Researcher: A histidine sits amid the valines of a strand in our target, a putative nickel-responsive regulator from the Asgard group. An 82-residue minibinder is modelled against it.

Target sequence: MVLKRFGVSIPEDLLKDFDRQVEERGYVGRSEALRDAMRLYISQYDWESGKKQVTASLNIVYSHKPKVMADLIKVQHSSEAHVISTVHVHISKTHCLEVITLRGSKEAILKLANTISGITGIEYSRLFTFSLPDDNNVHTHSH

Starting binder sequence: GRKIKLEATVTVDGKKYQVDVDIDFYEKKGRIYVTADINGEEFHLEINKFTGEVKLYKKVKDPVISALILLVIATAIDAAAN

Here is the predicted structure of the unmutated complex.
Amino acid sequence: MVLKRFGVSIPEDLLKDFDRQVEERGYVGRSEALRDAMRLYISQYDWESGKKQVTASLNIVYSHKPKVMADLIKVQHSSEAHVISTVHVHISKTHCLEVITLRGSKEAILKLANTISGITGIEYSRLFTFSLPDDNNVHTHSH
Amino acid sequence: GRKIKLEATVTVDGKKYQVDVDIDFYEKKGRIYVTADINGEEFHLEINKFTGEVKLYKKVKDPVISALILLVIATAIDAAAN
Repeated sequence: MVLKRFGVSIPEDLLKDFDRQVEERGYVGRSEALRDAMRLYISQYDWESGKKQVTASLNIVYSHKPKVMADLIKVQHSSEAHVISTVHVHISKTHCLEVITLRGSKEAILKLANTISGITGIEYSRLFTFSLPDDNNVHTHSH
Repeated sequence: GRKIKLEATVTVDGKKYQVDVDIDFYEKKGRIYVTADINGEEFHLEINKFTGEVKLYKKVKDPVISALILLVIATAIDAAAN
């Protein structure tokens, strides 16, 4: 990792507020916090543009019932989003946690996530976007 | 910290894998610090609860391991919220 230095002029009140957040959020210092803020800004732009293929995790908890499982399979099969992998865990005798890894446009991913969240028997759903190692390069971090 | 043991079934390209996952995590100042043992290999993650960004200290190219890292992240975030 090659680090570069640059200087900025910051209004005093803004810097004071930033320093409070640096402390509150457990950063070692301003540089670490600023790098995370820059990555967040870049990531939000990519998501909002809607043109880039993105990777997301759809995390669901549901009752282990045949109809719920059948509805889940049906919706995934008809989706425009590409299902990369699924991870299934029995969290109790009656409930399952499933992590569905998706690749596609923002629109396709949101459509699938919304459709799944509406299935009777889905008790929890959360869509989570992030950067993963997805090429031949080392993924340094997703901040 | 808090310890979670999971028996996961991973499906990639129509193939199923059974993998044991051990998670040990703690939260400090809005960050979740995770140590995960996936099939005998140890992984360290740092999750920023405010941004959702994840720092992973080791390259992962195996799609099965990548999927399990996503499970670890999801589990740690959910557990920390409770």

How do they meet?

Modeller: Every structure and every effect on binding here is computed, coming from a prediction model's assessment of the interface rather than from measurement. That histidine is target H88. On the binder's first strand, T9 and T11 form backbone hydrogen bonds with target H88 and T86, respectively. The binder's helix lays L70, L71 and I77 on a largely hydrophobic surface that includes target V87, V89, F128 and F130.

Researcher: With the start as the incumbent, what do the binder mutations A8W and T11Y do together?

Modeller: The variant ranks far lower. Originally A8 grazes target V87, H88 and V89, and T11 pairs with target T86; afterwards the binder has no reliable placement. Aromatic bulk may disrupt the strand pairing, but neither mutation can be singled out.

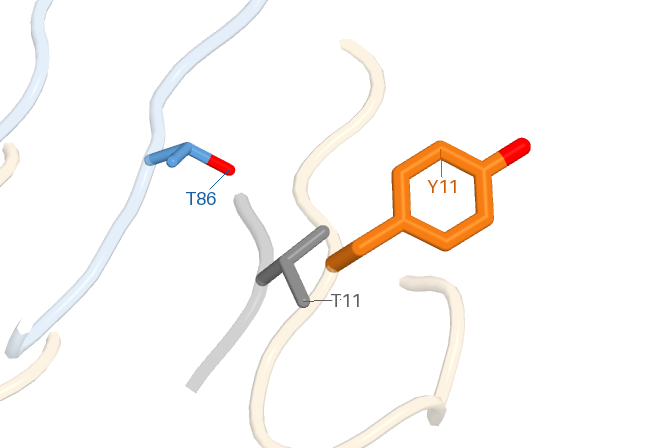
T11Y near target T86, with the variant laid onto the earlier pose, the old side chain gray, the new one orange and the target blue. Only one of the repeated predictions is pictured each time, with dashes for its possible hydrogen bonds; some don't hold up in repeat predictions, and the text doesn't count them.

Researcher: What about K61A?

Modeller: Predicted affinity is about the same, so the start stays. Neither side chain at this loop position holds a steady contact. The pose shifts, bringing binder L6 against target V89 and letting binder G52 hydrogen-bond to target T140, while binder L70 leaves target L132.

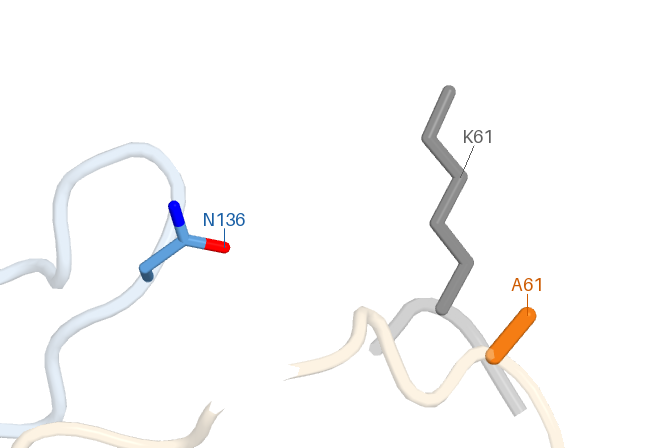
K61A is shown with target N136.

Researcher: And T9D with E53H?

Modeller: The ranking hardly moves, and neither is kept. D9 retains the backbone bond to target H88 and also rests against it. On the fifth strand, H53 removes a negative charge near target D36, meets target R39, N137 and H139, and hydrogen-bonds to that asparagine. Binder L70 loses target L132, which may offset these additions.

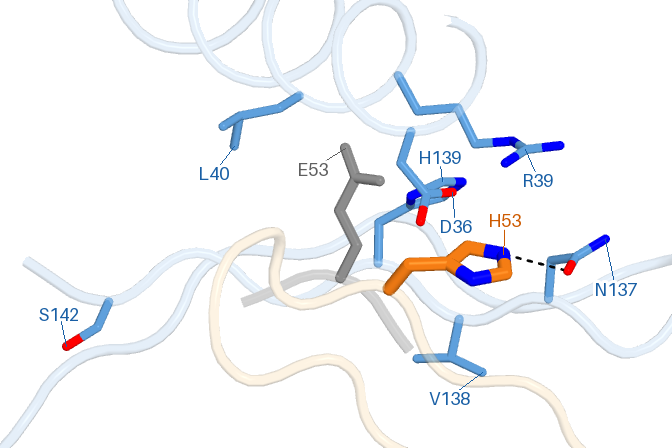
E53H is shown with target residues including D36, R39, N137 and H139.

Researcher: How does T51Y with E53D fare?

Modeller: It is a large predicted loss. Loop residue T51 only brushes target L40, and E53 lies near the like-charged target D36. The variant cannot be placed with confidence. Tyrosine may crowd the loop, and aspartate keeps the negative charge, but their effects are not separated.

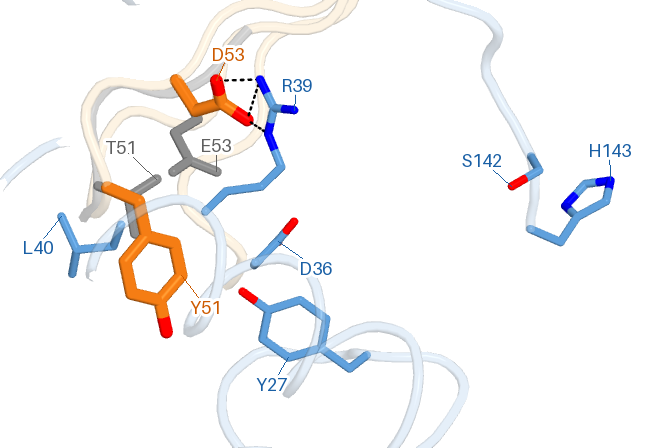
T51Y and E53D are shown with target residues including Y27, D36, R39 and L40.

Researcher: What happens with V10Y and A74D?

Modeller: Predicted affinity is far lower. Strand residue V10 rests on target V87, and helix residue A74 lies just within reach of target N59 and V99. No dependable pose remains, plausibly because of the larger ring, a buried charge, or both.

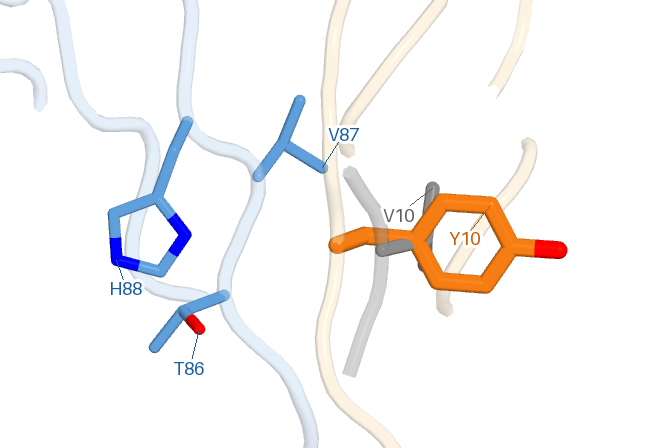
V10Y is shown with target T86, V87 and H88.

Researcher: And V54H?

Modeller: This is expected to help, and it becomes the incumbent. V54, on the fifth strand, has no stable contact, whereas histidine lightly meets target T140. Binder K29 gains a backbone hydrogen bond with target G26, and binder L70 loses target F130. These small changes do not clearly explain the gain.

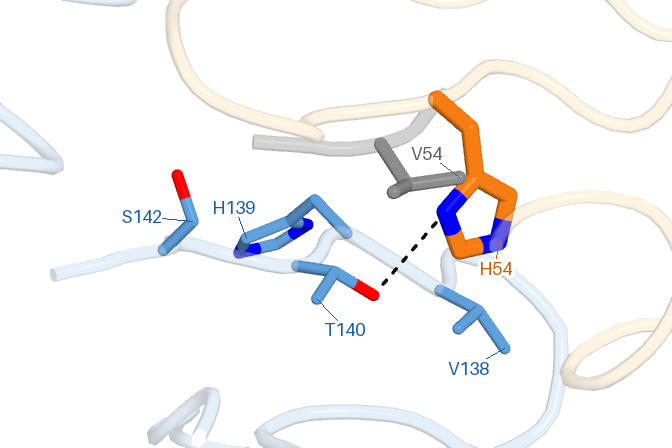
V54H is shown with target V138, H139, T140 and S142.

Researcher: What if H54V is combined with K55F?

Modeller: That ranks lower, so H54 and K55 stay. Their light contacts with target T140 and E32 give way to a shifted pose, with V54 against target V138 and backbone-bonded to it, and F55 against target N137. Binder G52 bonds to target T140, and binder L70 regains target F130. Despite the added contacts, undoing V54H could account for the loss.

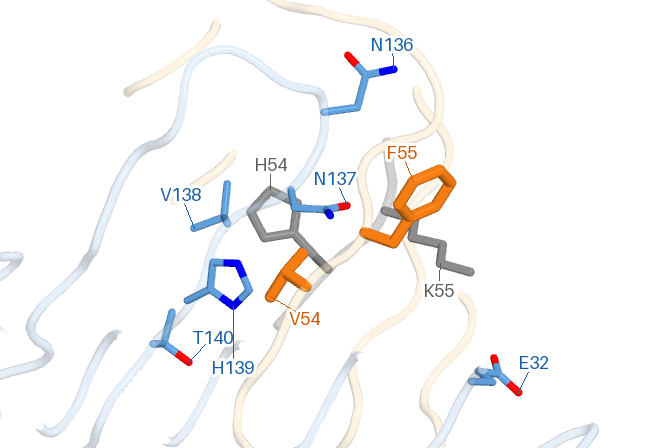
H54V and K55F are shown with target residues including E32, N137, V138 and T140.

Researcher: What does L71Y do in the helix?

Modeller: It is expected to hurt badly. Leucine nestles among target V87, V89, L97 and V99, while tyrosine leaves the binder's placement uncertain. This aliphatic patch probably has neither room for the ring nor a partner for its hydroxyl.

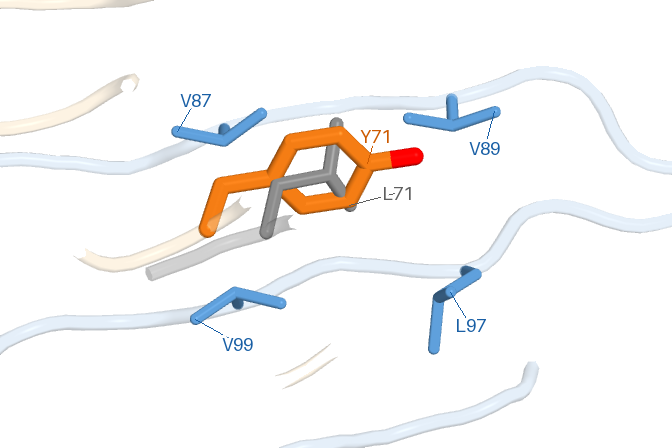
L71Y is shown with target V87, V89, L97 and V99.

Researcher: And K29I, in a loop?

Modeller: The predicted loss is large. K29 forms a salt bridge with target E23 and lies against target G26, bonded backbone to backbone. With isoleucine there is no trustworthy pose. Losing the charge may matter, as may forcing a beta-branched residue into this loop.

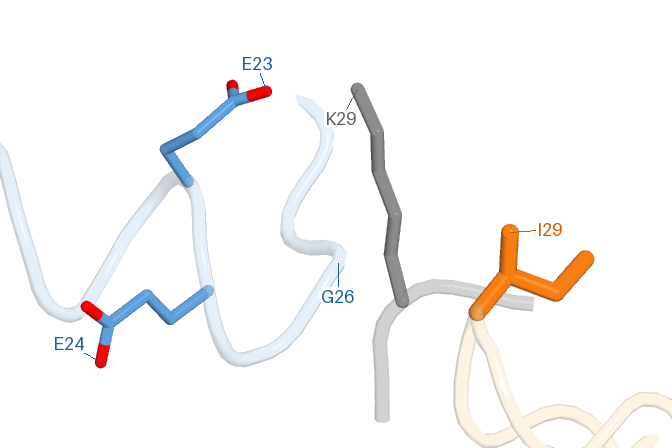
K29I is shown with target E23, E24 and G26, the variant laid onto the earlier pose.

Researcher: How about K59T?

Modeller: It ranks level with the incumbent and is not carried forward. The loop lysine has no lasting contact and threonine only skims target N137, so little seems to be at stake.

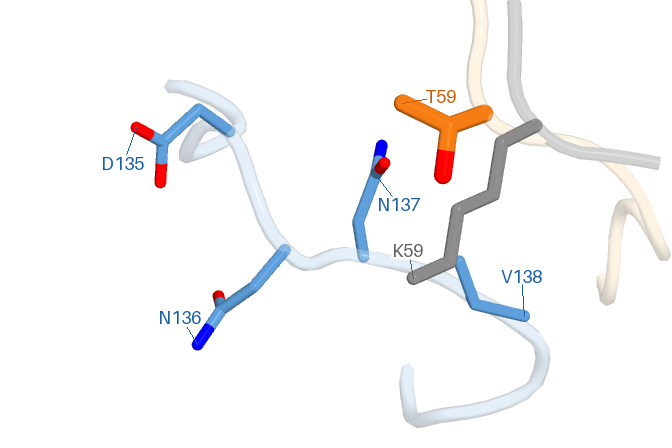
K59T is shown with target D135, N136, N137 and V138.

Researcher: What of K29H with A67D?

Modeller: The pair ranks far lower, without a reliable pose. It replaces the lysine that pairs with target E23 and puts a charge where helix residue A67 grazes target S85 and V87. Either could be responsible, since histidine is mostly neutral and aspartate is costly to bury.

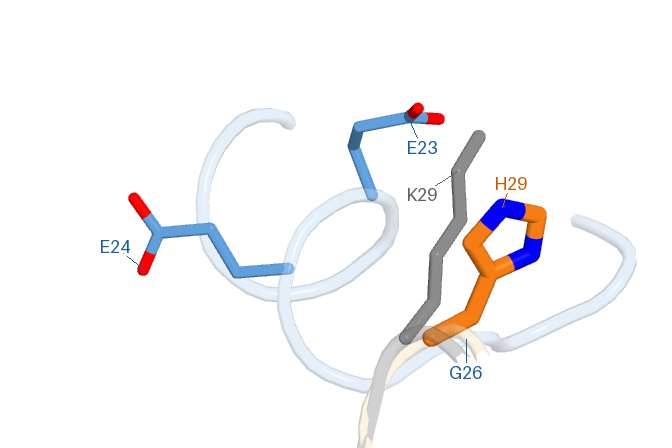
K29H is shown with target E23, E24 and G26, the variant laid onto the earlier pose.

Researcher: And T11G?

Modeller: Predicted affinity is lower. The backbone bond to target T86 survives, so the contacts do not explain it. Threonine favors strands, and flexible glycine may make this one less stable.

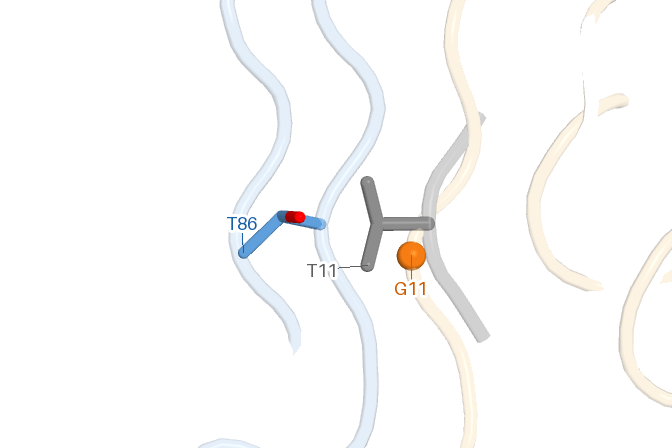
T11G is shown with target T86.

Researcher: What does A8L do?

Modeller: It brings a large predicted loss. Alanine sits lightly beside target V87, H88 and V89, whereas the leucine variant finds no convincing placement. Space is probably tight here, which would also fit the variant containing A8W.

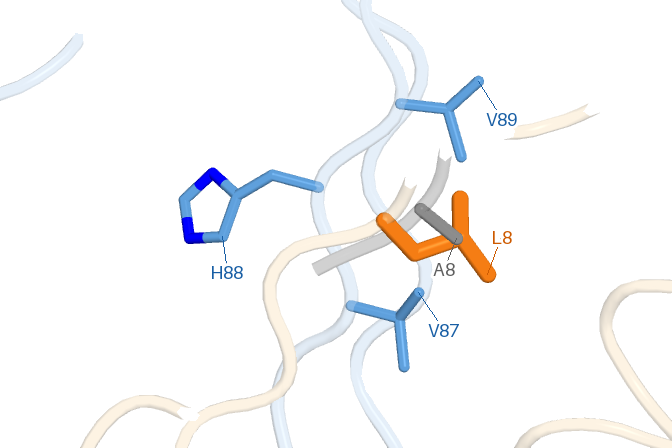
A8L is shown with target V87, H88 and V89.

Researcher: And L6Q, on the same strand?

Modeller: It ranks higher and joins H54 in the incumbent. Glutamine rests on target V89 as leucine does, while binder K29 loses its backbone bond to target G26. A polar tip might suit a partly exposed position, but the contacts offer no clear reason.

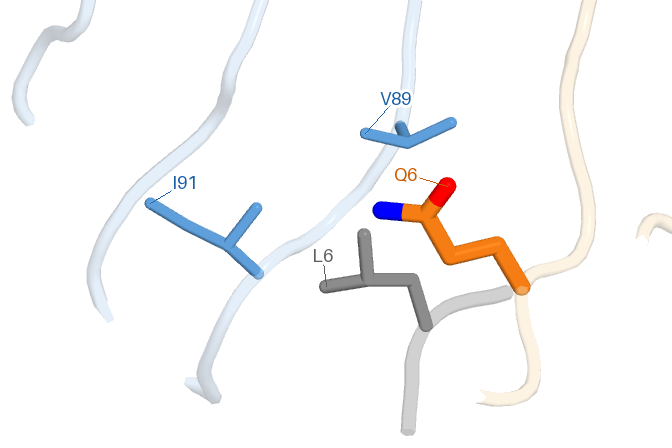
L6Q is shown with target V89 and I91.

Researcher: What about V12I with D78L?

Modeller: Predicted affinity is far higher, and both enter the incumbent. On the first strand, V12 only brushes target I84 and S85, while I12 settles against that serine. In the helix, D78 has no steady partner, while L78 lies against target Y124. Binder N48 loses its hydrogen bond to target Y27. Broader nonpolar packing probably helps, though neither mutation can take the credit alone.

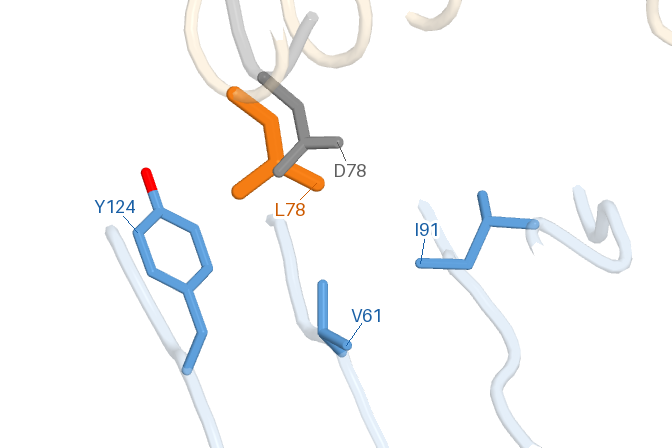
D78L is shown with target V61, I91 and Y124.

Researcher: How does A8I compare?

Modeller: It ranks far lower. Alanine's glancing contacts with target V87, H88 and V89 give way to an uncertain pose. As with leucine, the likely cause is too much bulk beside the paired strands.

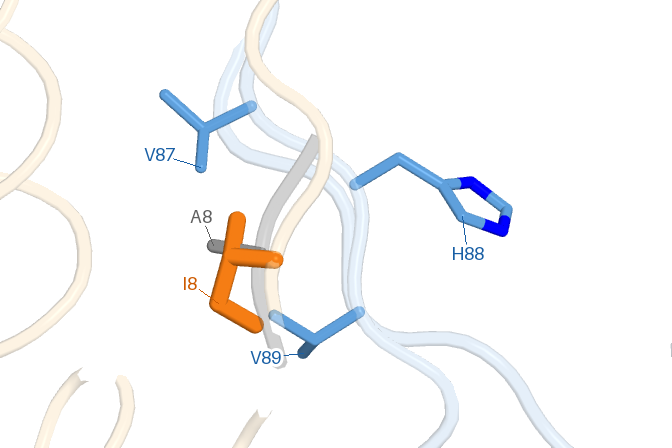
A8I is shown with target V87, H88 and V89, the variant laid onto the earlier pose.

Researcher: And L56Q?

Modeller: Little change is predicted, and L56 stays. This fifth-strand leucine leans on target V138, while glutamine keeps no regular contact, suggesting that the interaction contributes little.

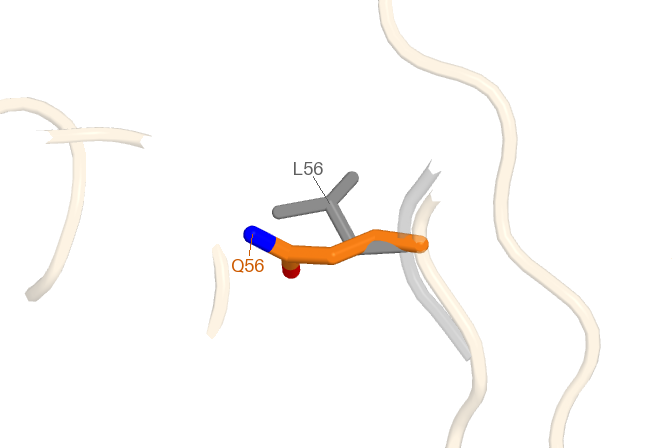
L56Q is shown with the old binder laid onto the new pose and no target residue near enough to draw.

Researcher: What does I12L do?

Modeller: It ranks about the same, so I12 remains. Leucine keeps the contact with target S85 and adds target I84. Either aliphatic shape seems acceptable.

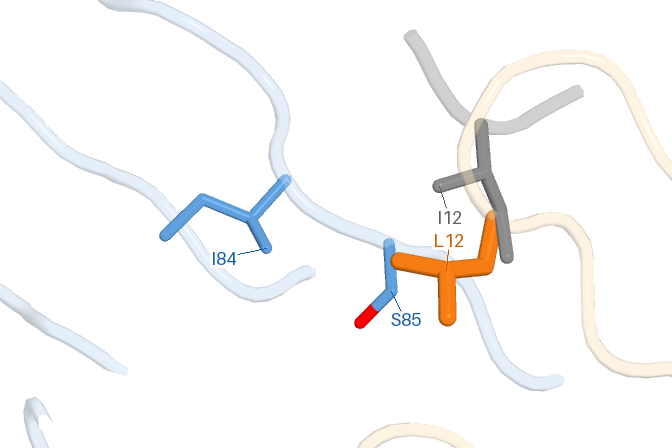
I12L is shown with target I84 and S85.

Researcher: And S66G?

Modeller: Predicted affinity is essentially unchanged, and S66 is retained. Both residues only graze target P133 from the helix, so the serine hydroxyl appears dispensable.

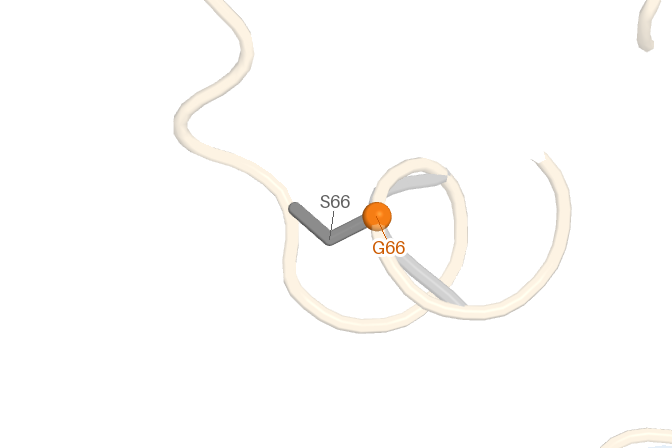
S66G is shown with the old binder laid onto the new pose and no target residue near enough to draw.

Researcher: Which design ranks highest overall?

Modeller: The one carrying L6Q, V12I, V54H and D78L. It ranks far higher than the start, and its predicted interface is confident.

Final binder sequence: GRKIKQEATVTIDGKKYQVDVDIDFYEKKGRIYVTADINGEEFHLEINKFTGEHKLYKKVKDPVISALILLVIATAILAAAN

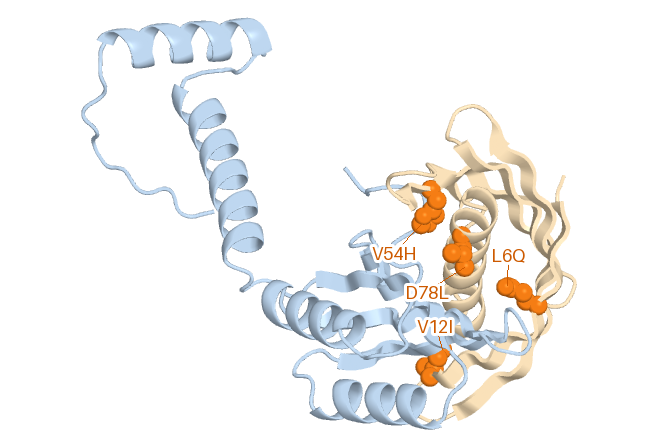
The whole final complex, with the target pale blue, the binder pale orange and side chains that differ from the start as orange spheres.

Researcher: What does this target want from a binder?

Modeller: The predictions favor a paired strand beside a hydrophobic helix. Binder T9 and T11 bond to the backbone of target H88 and T86, V10 covers target V87, and isoleucine or leucine at binder position 12 meets target S85. From the helix, L70 reaches target F130 and L132, L71 covers target V87, V89 and L97, A74 meets target N59, and I77 rests on target F128. Binder L78, against target Y124, is favored in combination with I12. Glutamine at binder position 6 and histidine at 54 are also preferred, for unclear reasons, while 56, 59, 61 and 66 tolerate the mutations tried.

On the binder, the predictions argue against enlarging A8, putting tyrosine at 71 or putting glycine at 11. They also favor lysine over isoleucine at 29, although K29 is not among the final design's steady contacts. Aspartate at 67 or 74 and tyrosine at 10 or 51 look risky, but that evidence comes only from paired mutations.